The target is a PEP-CTERM protein-sorting domain-containing protein from Nostocales.

Target sequence: MMLHSLRMWIVPLVLTSVSLCSNVSRATAKTIYPFIGNYRTTVNITPISGNVSQVFEVGLSDDAPYDLGLYKGLTYSVIDNKGNLTFNNNPEVFGVQGFPLGYIVFGDGDNKLFGTSDASASVNFDNLTAKGSGIVNITGGKGIFKNGISTLLFSEEDIVNLGSTTTLNGLALVSGSIEVPQEVPEPTTIMGAVVAFGGLAVGSFAKRKRTARKQH

Starting minibinder sequence: MSIYTPKEAKALMMMMFSRVDMDHLRRKIARLEADGDADPAKLERARANLREAEQIFDENSEEFERLRRA

Structure prediction before any mutation:
Amino acid sequence: MMLHSLRMWIVPLVLTSVSLCSNVSRATAKTIYPFIGNYRTTVNITPISGNVSQVFEVGLSDDAPYDLGLYKGLTYSVIDNKGNLTFNNNPEVFGVQGFPLGYIVFGDGDNKLFGTSDASASVNFDNLTAKGSGIVNITGGKGIFKNGISTLLFSEEDIVNLGSTTTLNGLALVSGSIEVPQEVPEPTTIMGAVVAFGGLAVGSFAKRKRTARKQH
Amino acid sequence: MSIYTPKEAKALMMMMFSRVDMDHLRRKIARLEADGDADPAKLERARANLREAEQIFDENSEEFERLRRA
Repeated sequence: MMLHSLRMWIVPLVLTSVSLCSNVSRATAKTIYPFIGNYRTTVNITPISGNVSQVFEVGLSDDAPYDLGLYKGLTYSVIDNKGNLTFNNNPEVFGVQGFPLGYIVFGDGDNKLFGTSDASASVNFDNLTAKGSGIVNITGGKGIFKNGISTLLFSEEDIVNLGSTTTLNGLALVSGSIEVPQEVPEPTTIMGAVVAFGGLAVGSFAKRKRTARKQH
Repeated sequence: MSIYTPKEAKALMMMMFSRVDMDHLRRKIARLEADGDADPAKLERARANLREAEQIFDENSEEFERLRRA
């Protein structure tokens, strides 16, 4: 009797409280930073043991936003006799020791992205070209990207230069978005974040209307 | 065949990455200094970023040498 009536009464109150808490609890809302960058790449291949190599890549971009026009990446590869490349940031997976875990860093200043890459590639030995694709797993950052997380898409096309050392030069496209958790602000900022996020995501370019807010 | 310990290898990687930053920032600063209309705040930020990259390089160079002596 009392237990059933109490549960029925609590359900409406919980829904009301959840709505009010949902507005406040939306402090976990994320800022979304769209990202697309075309990078001119230089890749240095350093043989280390058998068919295992250390791969060091530098990318320079004139169009990457947020001052992320430079990246550096370290990873490891194994190539087969057909020109298929398998990559891993952990060189121990390929049976080699005494080398650092692979890592990628975007940015040369206040804004940075940190992460790892996961890619595959192939070499065409007939024309000495390479094509690669995969992801960049963003696990952190600096500046506006503090605590940023993302999975960025990556594709690259290179010319292979054979010589005393093997280098590649090419173009990479890195694209996607970076999600940055907002710090938990006071309620006014939470309301502003929800409204601004919806406006920016859906129709922010449609109209620029005078805001209803009073001037300070 | 393990030439470096994990700590030594990490120090070397940090030196490689910061060297790229230093070289790039030095070129950026040179361009900004040659531009008579460059934003002074942008130039000062680039100089501060270069000092940070140089500090990272120097700290990891010292750490590498310390580890190799041990």

All structures and binding outcomes described here are computed predictions, not measurements.

What happens with V20A, which trims a valine in the binder's first helix?

Prediction: The swap is expected to hurt relative to the template, meaning the best design so far, here the starting sequence. V20 rests against target F56, V58, L70 and K72, whereas alanine reaches only K72. The binder shifts and gains contacts with target K72, D108 and D110, but its F17 loses target V105. The gains apparently do not repay the lost hydrophobic packing.

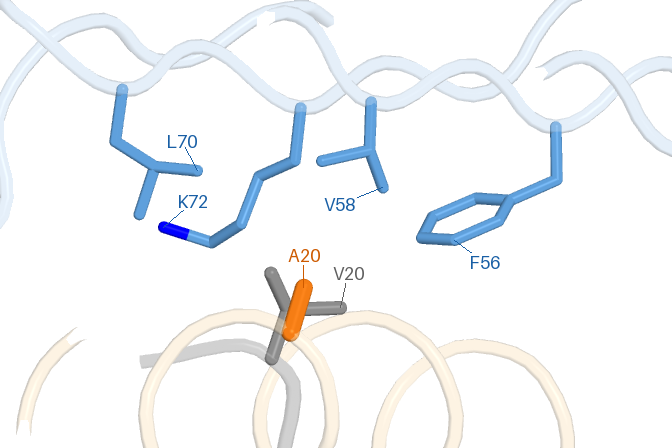
V20A, with the old side chain in gray, the new one in orange, and target F56, V58, L70 and K72 in blue. The close-ups each come from a single predicted structure, whose polar contacts are dashed; only those that persist from model to model count as bonds in the text.

What does D21Y do, putting an aromatic ring in place of the neighboring acid?

Prediction: It is predicted to be severely damaging. Binder D21 forms a salt bridge with target K72, and with tyrosine there the binder cannot be placed reliably. Lost charge pairing and added bulk are both plausible causes.

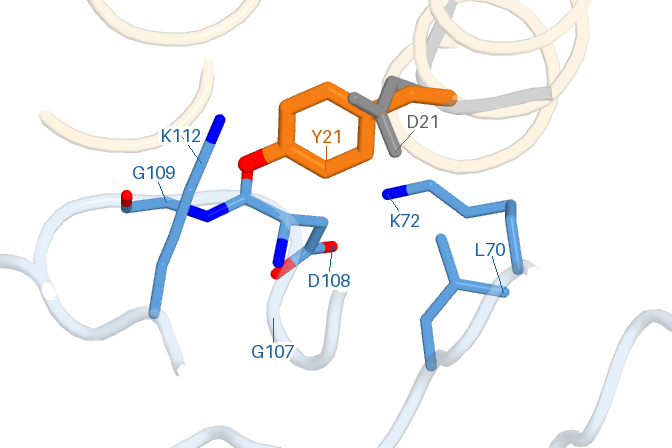
D21Y laid onto the template's pose, near target L70, K72, D108 and K112.

How does E52D fare, shortening an acidic side chain in the binder's second helix?

Prediction: This swap is predicted to be neutral. E52 pairs with target K142, while the shorter aspartate finds no lasting partner; elsewhere, binder S2 settles against target G98. The salt bridge therefore seems dispensable, but with no clear gain the template keeps E52.

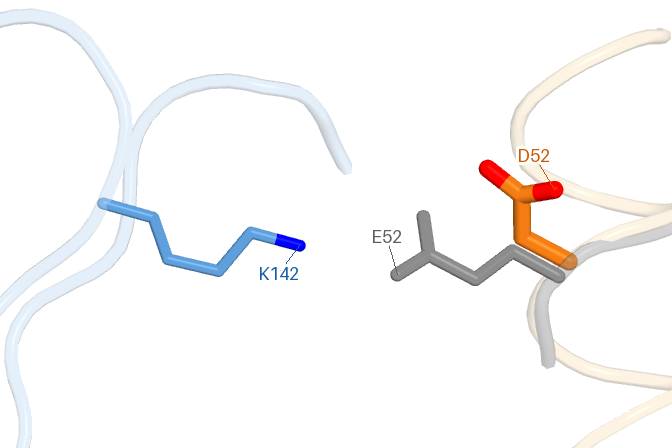
E52D beside target K142.

What follows from K28H, which trades a lysine in the first helix for histidine?

Prediction: Predicted affinity falls sharply. Binder K28 makes a salt bridge to target D108, and the variant has no dependable binding arrangement. Histidine is shorter and mostly uncharged at neutral pH, so it probably supplies neither the reach nor the charge that this acid calls for.

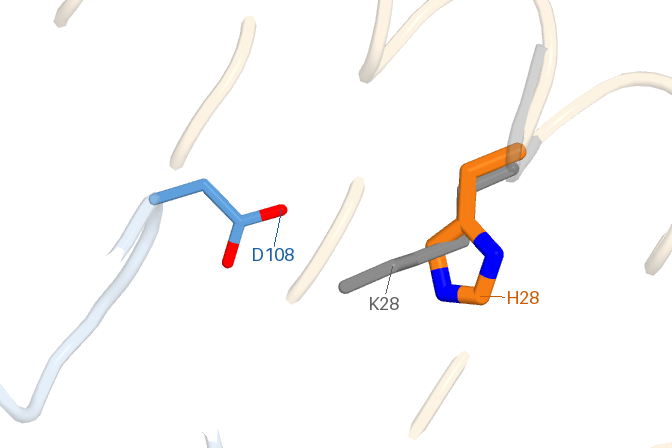
K28H superimposed on the template's pose, with target D108.

And if histidine goes into a binder loop instead, as Y4H?

Prediction: The swap is predicted to be tolerated, with little change either way. Tyrosine and histidine both merely graze target G98. Although the binder shifts, neither ring appears to contribute much, and the template stays as it is.

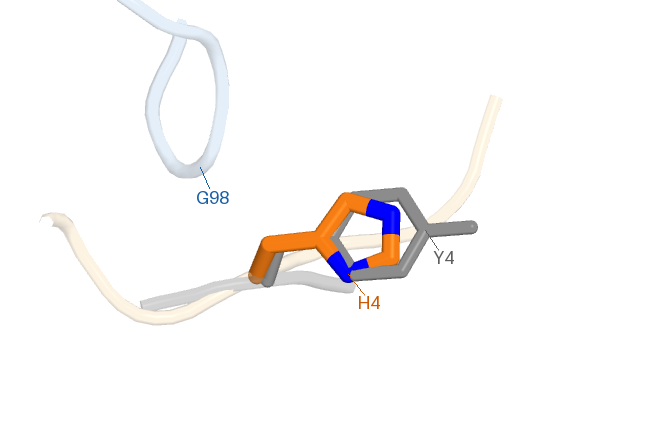
Y4H next to target G98.

What about V20M, which gives binder position 20 a longer hydrophobic side chain?

Prediction: It is predicted to be strongly deleterious. Valine's fit among target F56, V58, L70 and K72 gives way to an uncertain placement of the whole binder. Taken with the alanine trial, this suggests a site that selects for size and shape: alanine underfills it, and methionine may be too long or flexible.

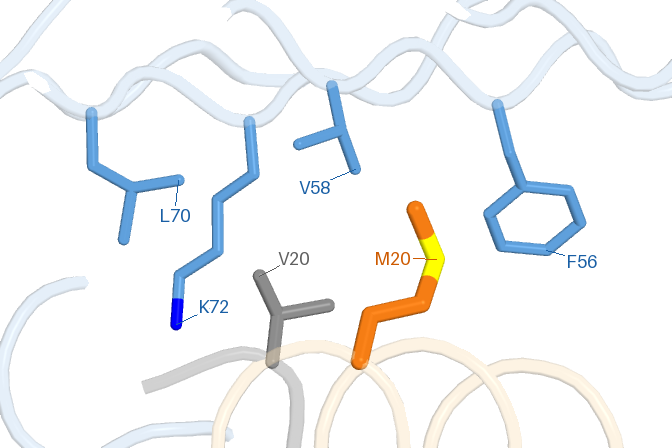
V20M among target F56, V58, L70 and K72.

How does the design respond to S2N, in the loop at the binder's N-terminus?

Prediction: Predicted affinity falls. Serine only brushes target G98, while the larger asparagine lies against target F99. These contacts do not explain the decline, but they show that a new contact need not be an improvement.

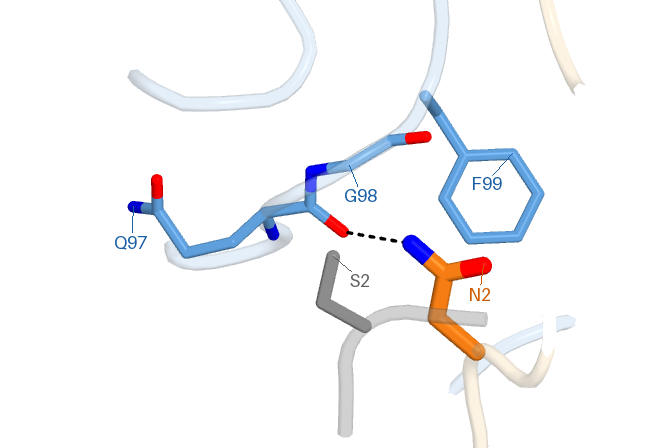
S2N alongside target Q97, G98 and F99.

What is the effect of R45Y, replacing an arginine in the second helix with tyrosine?

Prediction: The swap is expected to hurt badly. Binder R45 has only slight contact with target D110. Tyrosine hydrogen-bonds to D110 and presses against both it and target H216, and the binder moves. One reading is that a positive charge near this acidic target loop is worth more than the added contacts.

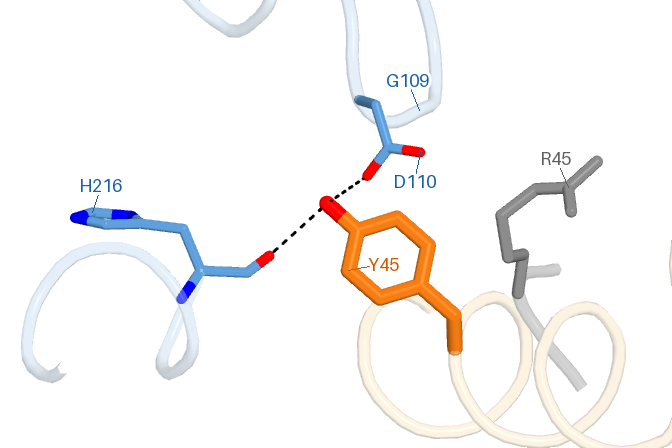
R45Y with target G109, D110 and H216.

One helical turn along, what comes of turning an amide into an acid with N49D?

Prediction: A steep fall in predicted affinity follows. Binder N49 sits against target G109, but aspartate holds no stable contact. As the binder repositions, its A9 loses target P100 and its F17 loses target V105. Because G109 lies between target D108 and D110, charge repulsion is a likely cause.

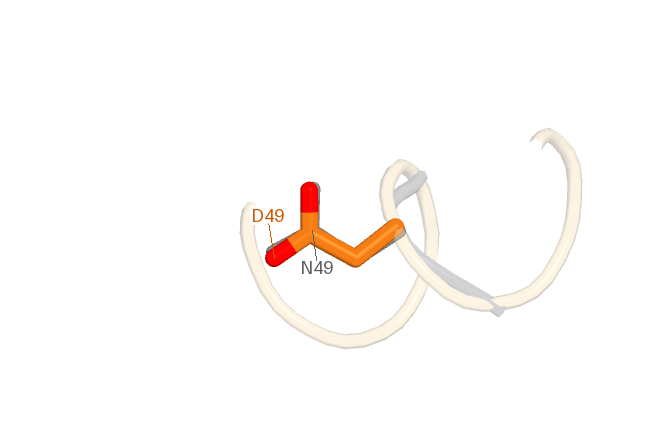
N49D with the old binder laid onto the new pose, and no target residue near enough to be drawn.

What does M16D bring, exchanging a methionine in the first helix for aspartate?

Prediction: It is predicted to be highly damaging. Binder M16 leans on the ring of target F56, which aspartate scarcely reaches, and the binding geometry changes. An aromatic surface presumably favors the long nonpolar side chain over a short, charged one that is costly to remove from water.

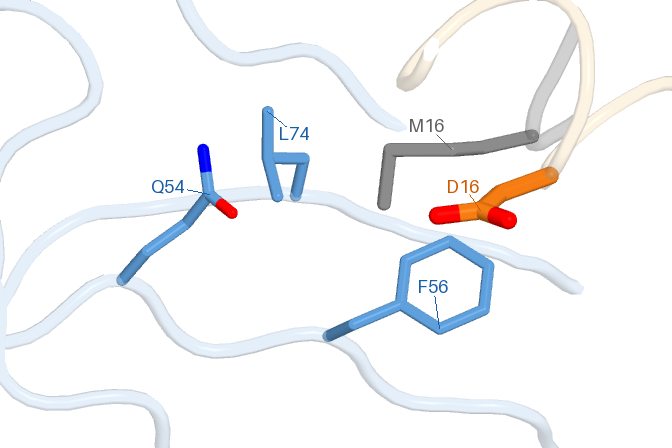
M16D near target Q54, F56 and L74.

Where does L25N lead, making a leucine in the first helix polar at a similar size?

Prediction: Modelled affinity drops a long way. Binder L25 lies against target D108, and the asparagine variant has no well-defined docking position. A polar residue might seem a natural neighbor for an acid, but leucine may shelter the nearby interactions with D108, and it also favors a helix more than asparagine does.

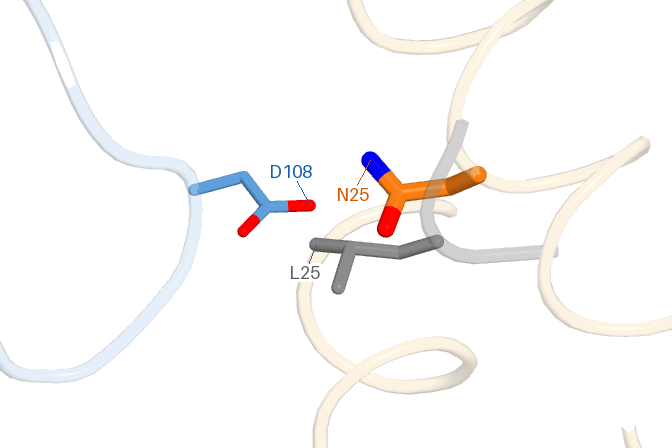
L25N beside target D108.

What happens with K10Q, which removes a positive charge early in the first helix?

Prediction: The swap is predicted to be beneficial. Lysine and glutamine each make only glancing contact with target P100, so the contacts offer no explanation. A neutral, polar side chain of modest size may simply suit this edge of the interface. K10Q is carried forward in the template.

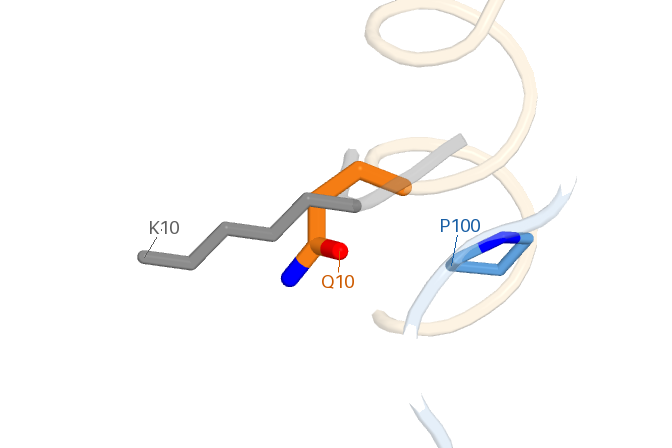
K10Q next to target P100.

How does E52H fare, bringing histidine into the second helix of this template?

Prediction: It is expected to hurt. The salt bridge from binder E52 to target K142 disappears, and histidine forms nothing steady in its place. Since E52D gives up the same bridge without penalty, the bridge alone is an unlikely explanation. Keeping a negative charge near K142 may be what matters.

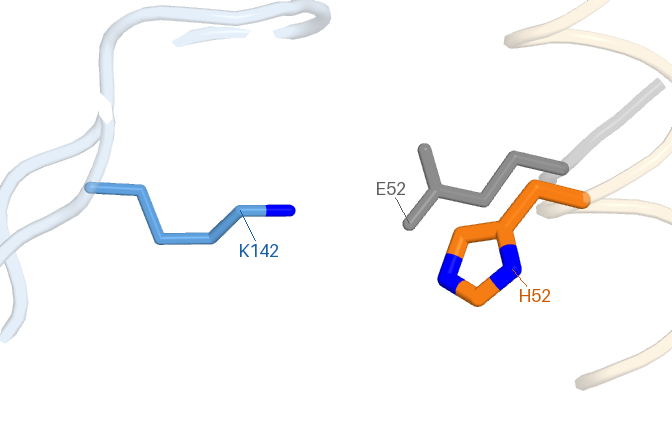
E52H with target K142.

What is the result of F17W, enlarging the aromatic residue in the middle of the first helix?

Prediction: This swap is predicted to be very deleterious. Binder F17 nestles among target F56, K72, G73, L74, Y103 and V105, while the tryptophan variant yields no trustworthy arrangement. The hollow over G73, which has no side chain, probably accommodates a phenyl ring but not the larger indole.

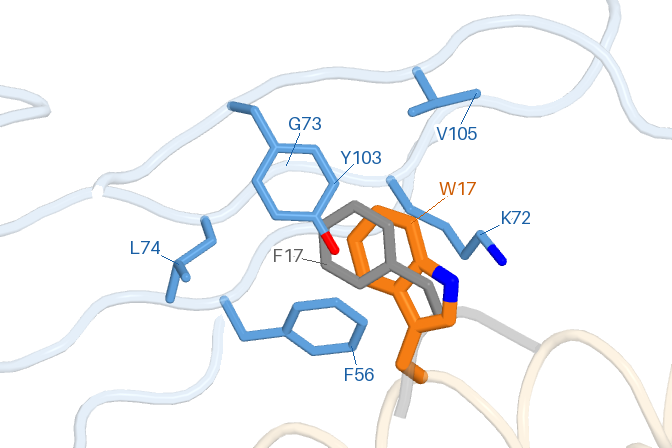
F17W amid target F56, K72, G73, L74, Y103 and V105.

One turn earlier, what does M13V do by substituting a short, branched side chain?

Prediction: Predicted affinity rises. Valine touches the same target residues as methionine, L74, P100 and Y103, so the gain involves no new partner. It may cover the patch more snugly, or have less flexibility to lose on binding. M13V joins K10Q in the template.

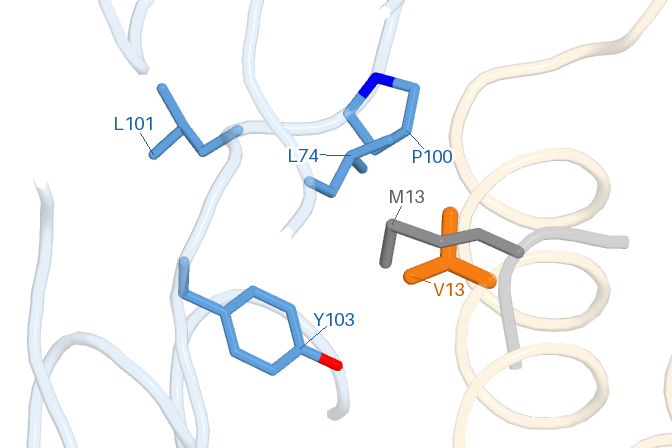
M13V with target L74, P100, L101 and Y103.

What follows when Q10Y places an aromatic ring at binder position 10?

Prediction: The swap is expected to hurt greatly. Glutamine lightly touches target P100 and Y103; tyrosine skims only P100, and the binder is displaced. Such faint contacts say little about so large an effect, though the rigid ring may be too bulky here. Glutamine, favored over both lysine and tyrosine, stays.

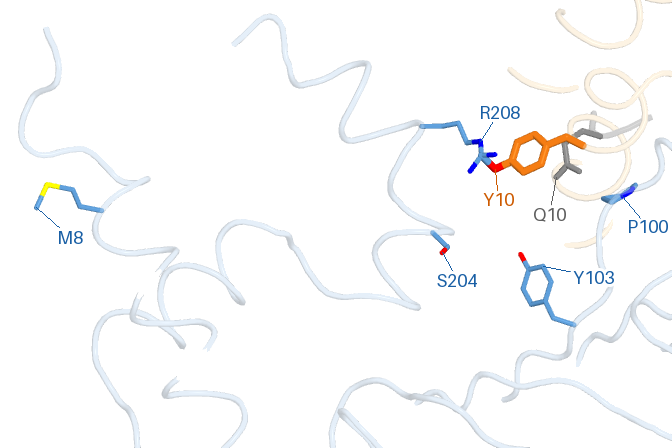
Q10Y with target M8, P100, Y103, S204 and R208.

How does D21Y behave in a template that now carries Q10 and V13?

Prediction: Once again it is predicted to be severely damaging. Binder D21 still pairs with target K72 in the template, and tyrosine again leaves the binder without a reliable placement. The swaps farther along the helix apparently do not relieve the need for this small acidic residue.

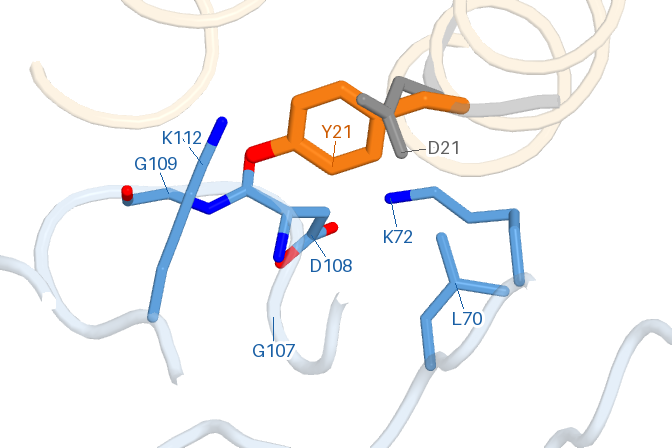
D21Y overlaid on the updated template's pose, near target L70, K72, D108 and K112.

The best design overall carries K10Q and M13V, and is predicted to bind better than the start, with a confidently modelled interface.

Final sequence: MSIYTPKEAQALVMMMFSRVDMDHLRRKIARLEADGDADPAKLERARANLREAEQIFDENSEEFERLRRA

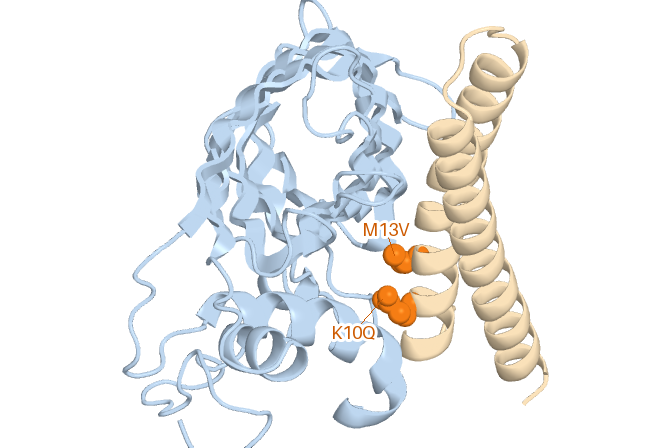
The final complex, with the target in pale blue, the binder in pale orange, and the changed side chains, Q10 and V13, as orange spheres.

What, then, does this target want from a binder? The predictions favor a helix that lays closely sized nonpolar side chains across the target's strands. Binder F17 occupies the center over target G73, M16 covers target F56, and V20 fits among target F56, V58, L70 and K72. Compact V13 meets target L74, P100 and Y103, with binder A9 also against P100. Enlarging F17, shrinking or lengthening V20, and making M16 acidic are all disfavored.

Beside this patch, the predictions favor complementary charges. In the final model, binder D21 pairs with target K72, binder K28 with target D67 and D108, and binder R45 with target D110. Binder H24, which no trial alters, hydrogen-bonds to target D108 and rests on target L60 and L70. Near the same acidic loop, the binder does better with leucine than asparagine at 25, and with a neutral amide than an acid at 49. At binder position 52, either acid serves.

At the rim, the predictions favor glutamine at binder position 10 and the small serine at 2. They argue against tyrosine at 10, 21 or 45 and histidine at 28 or 52, and against judging any swap solely by the contacts it adds.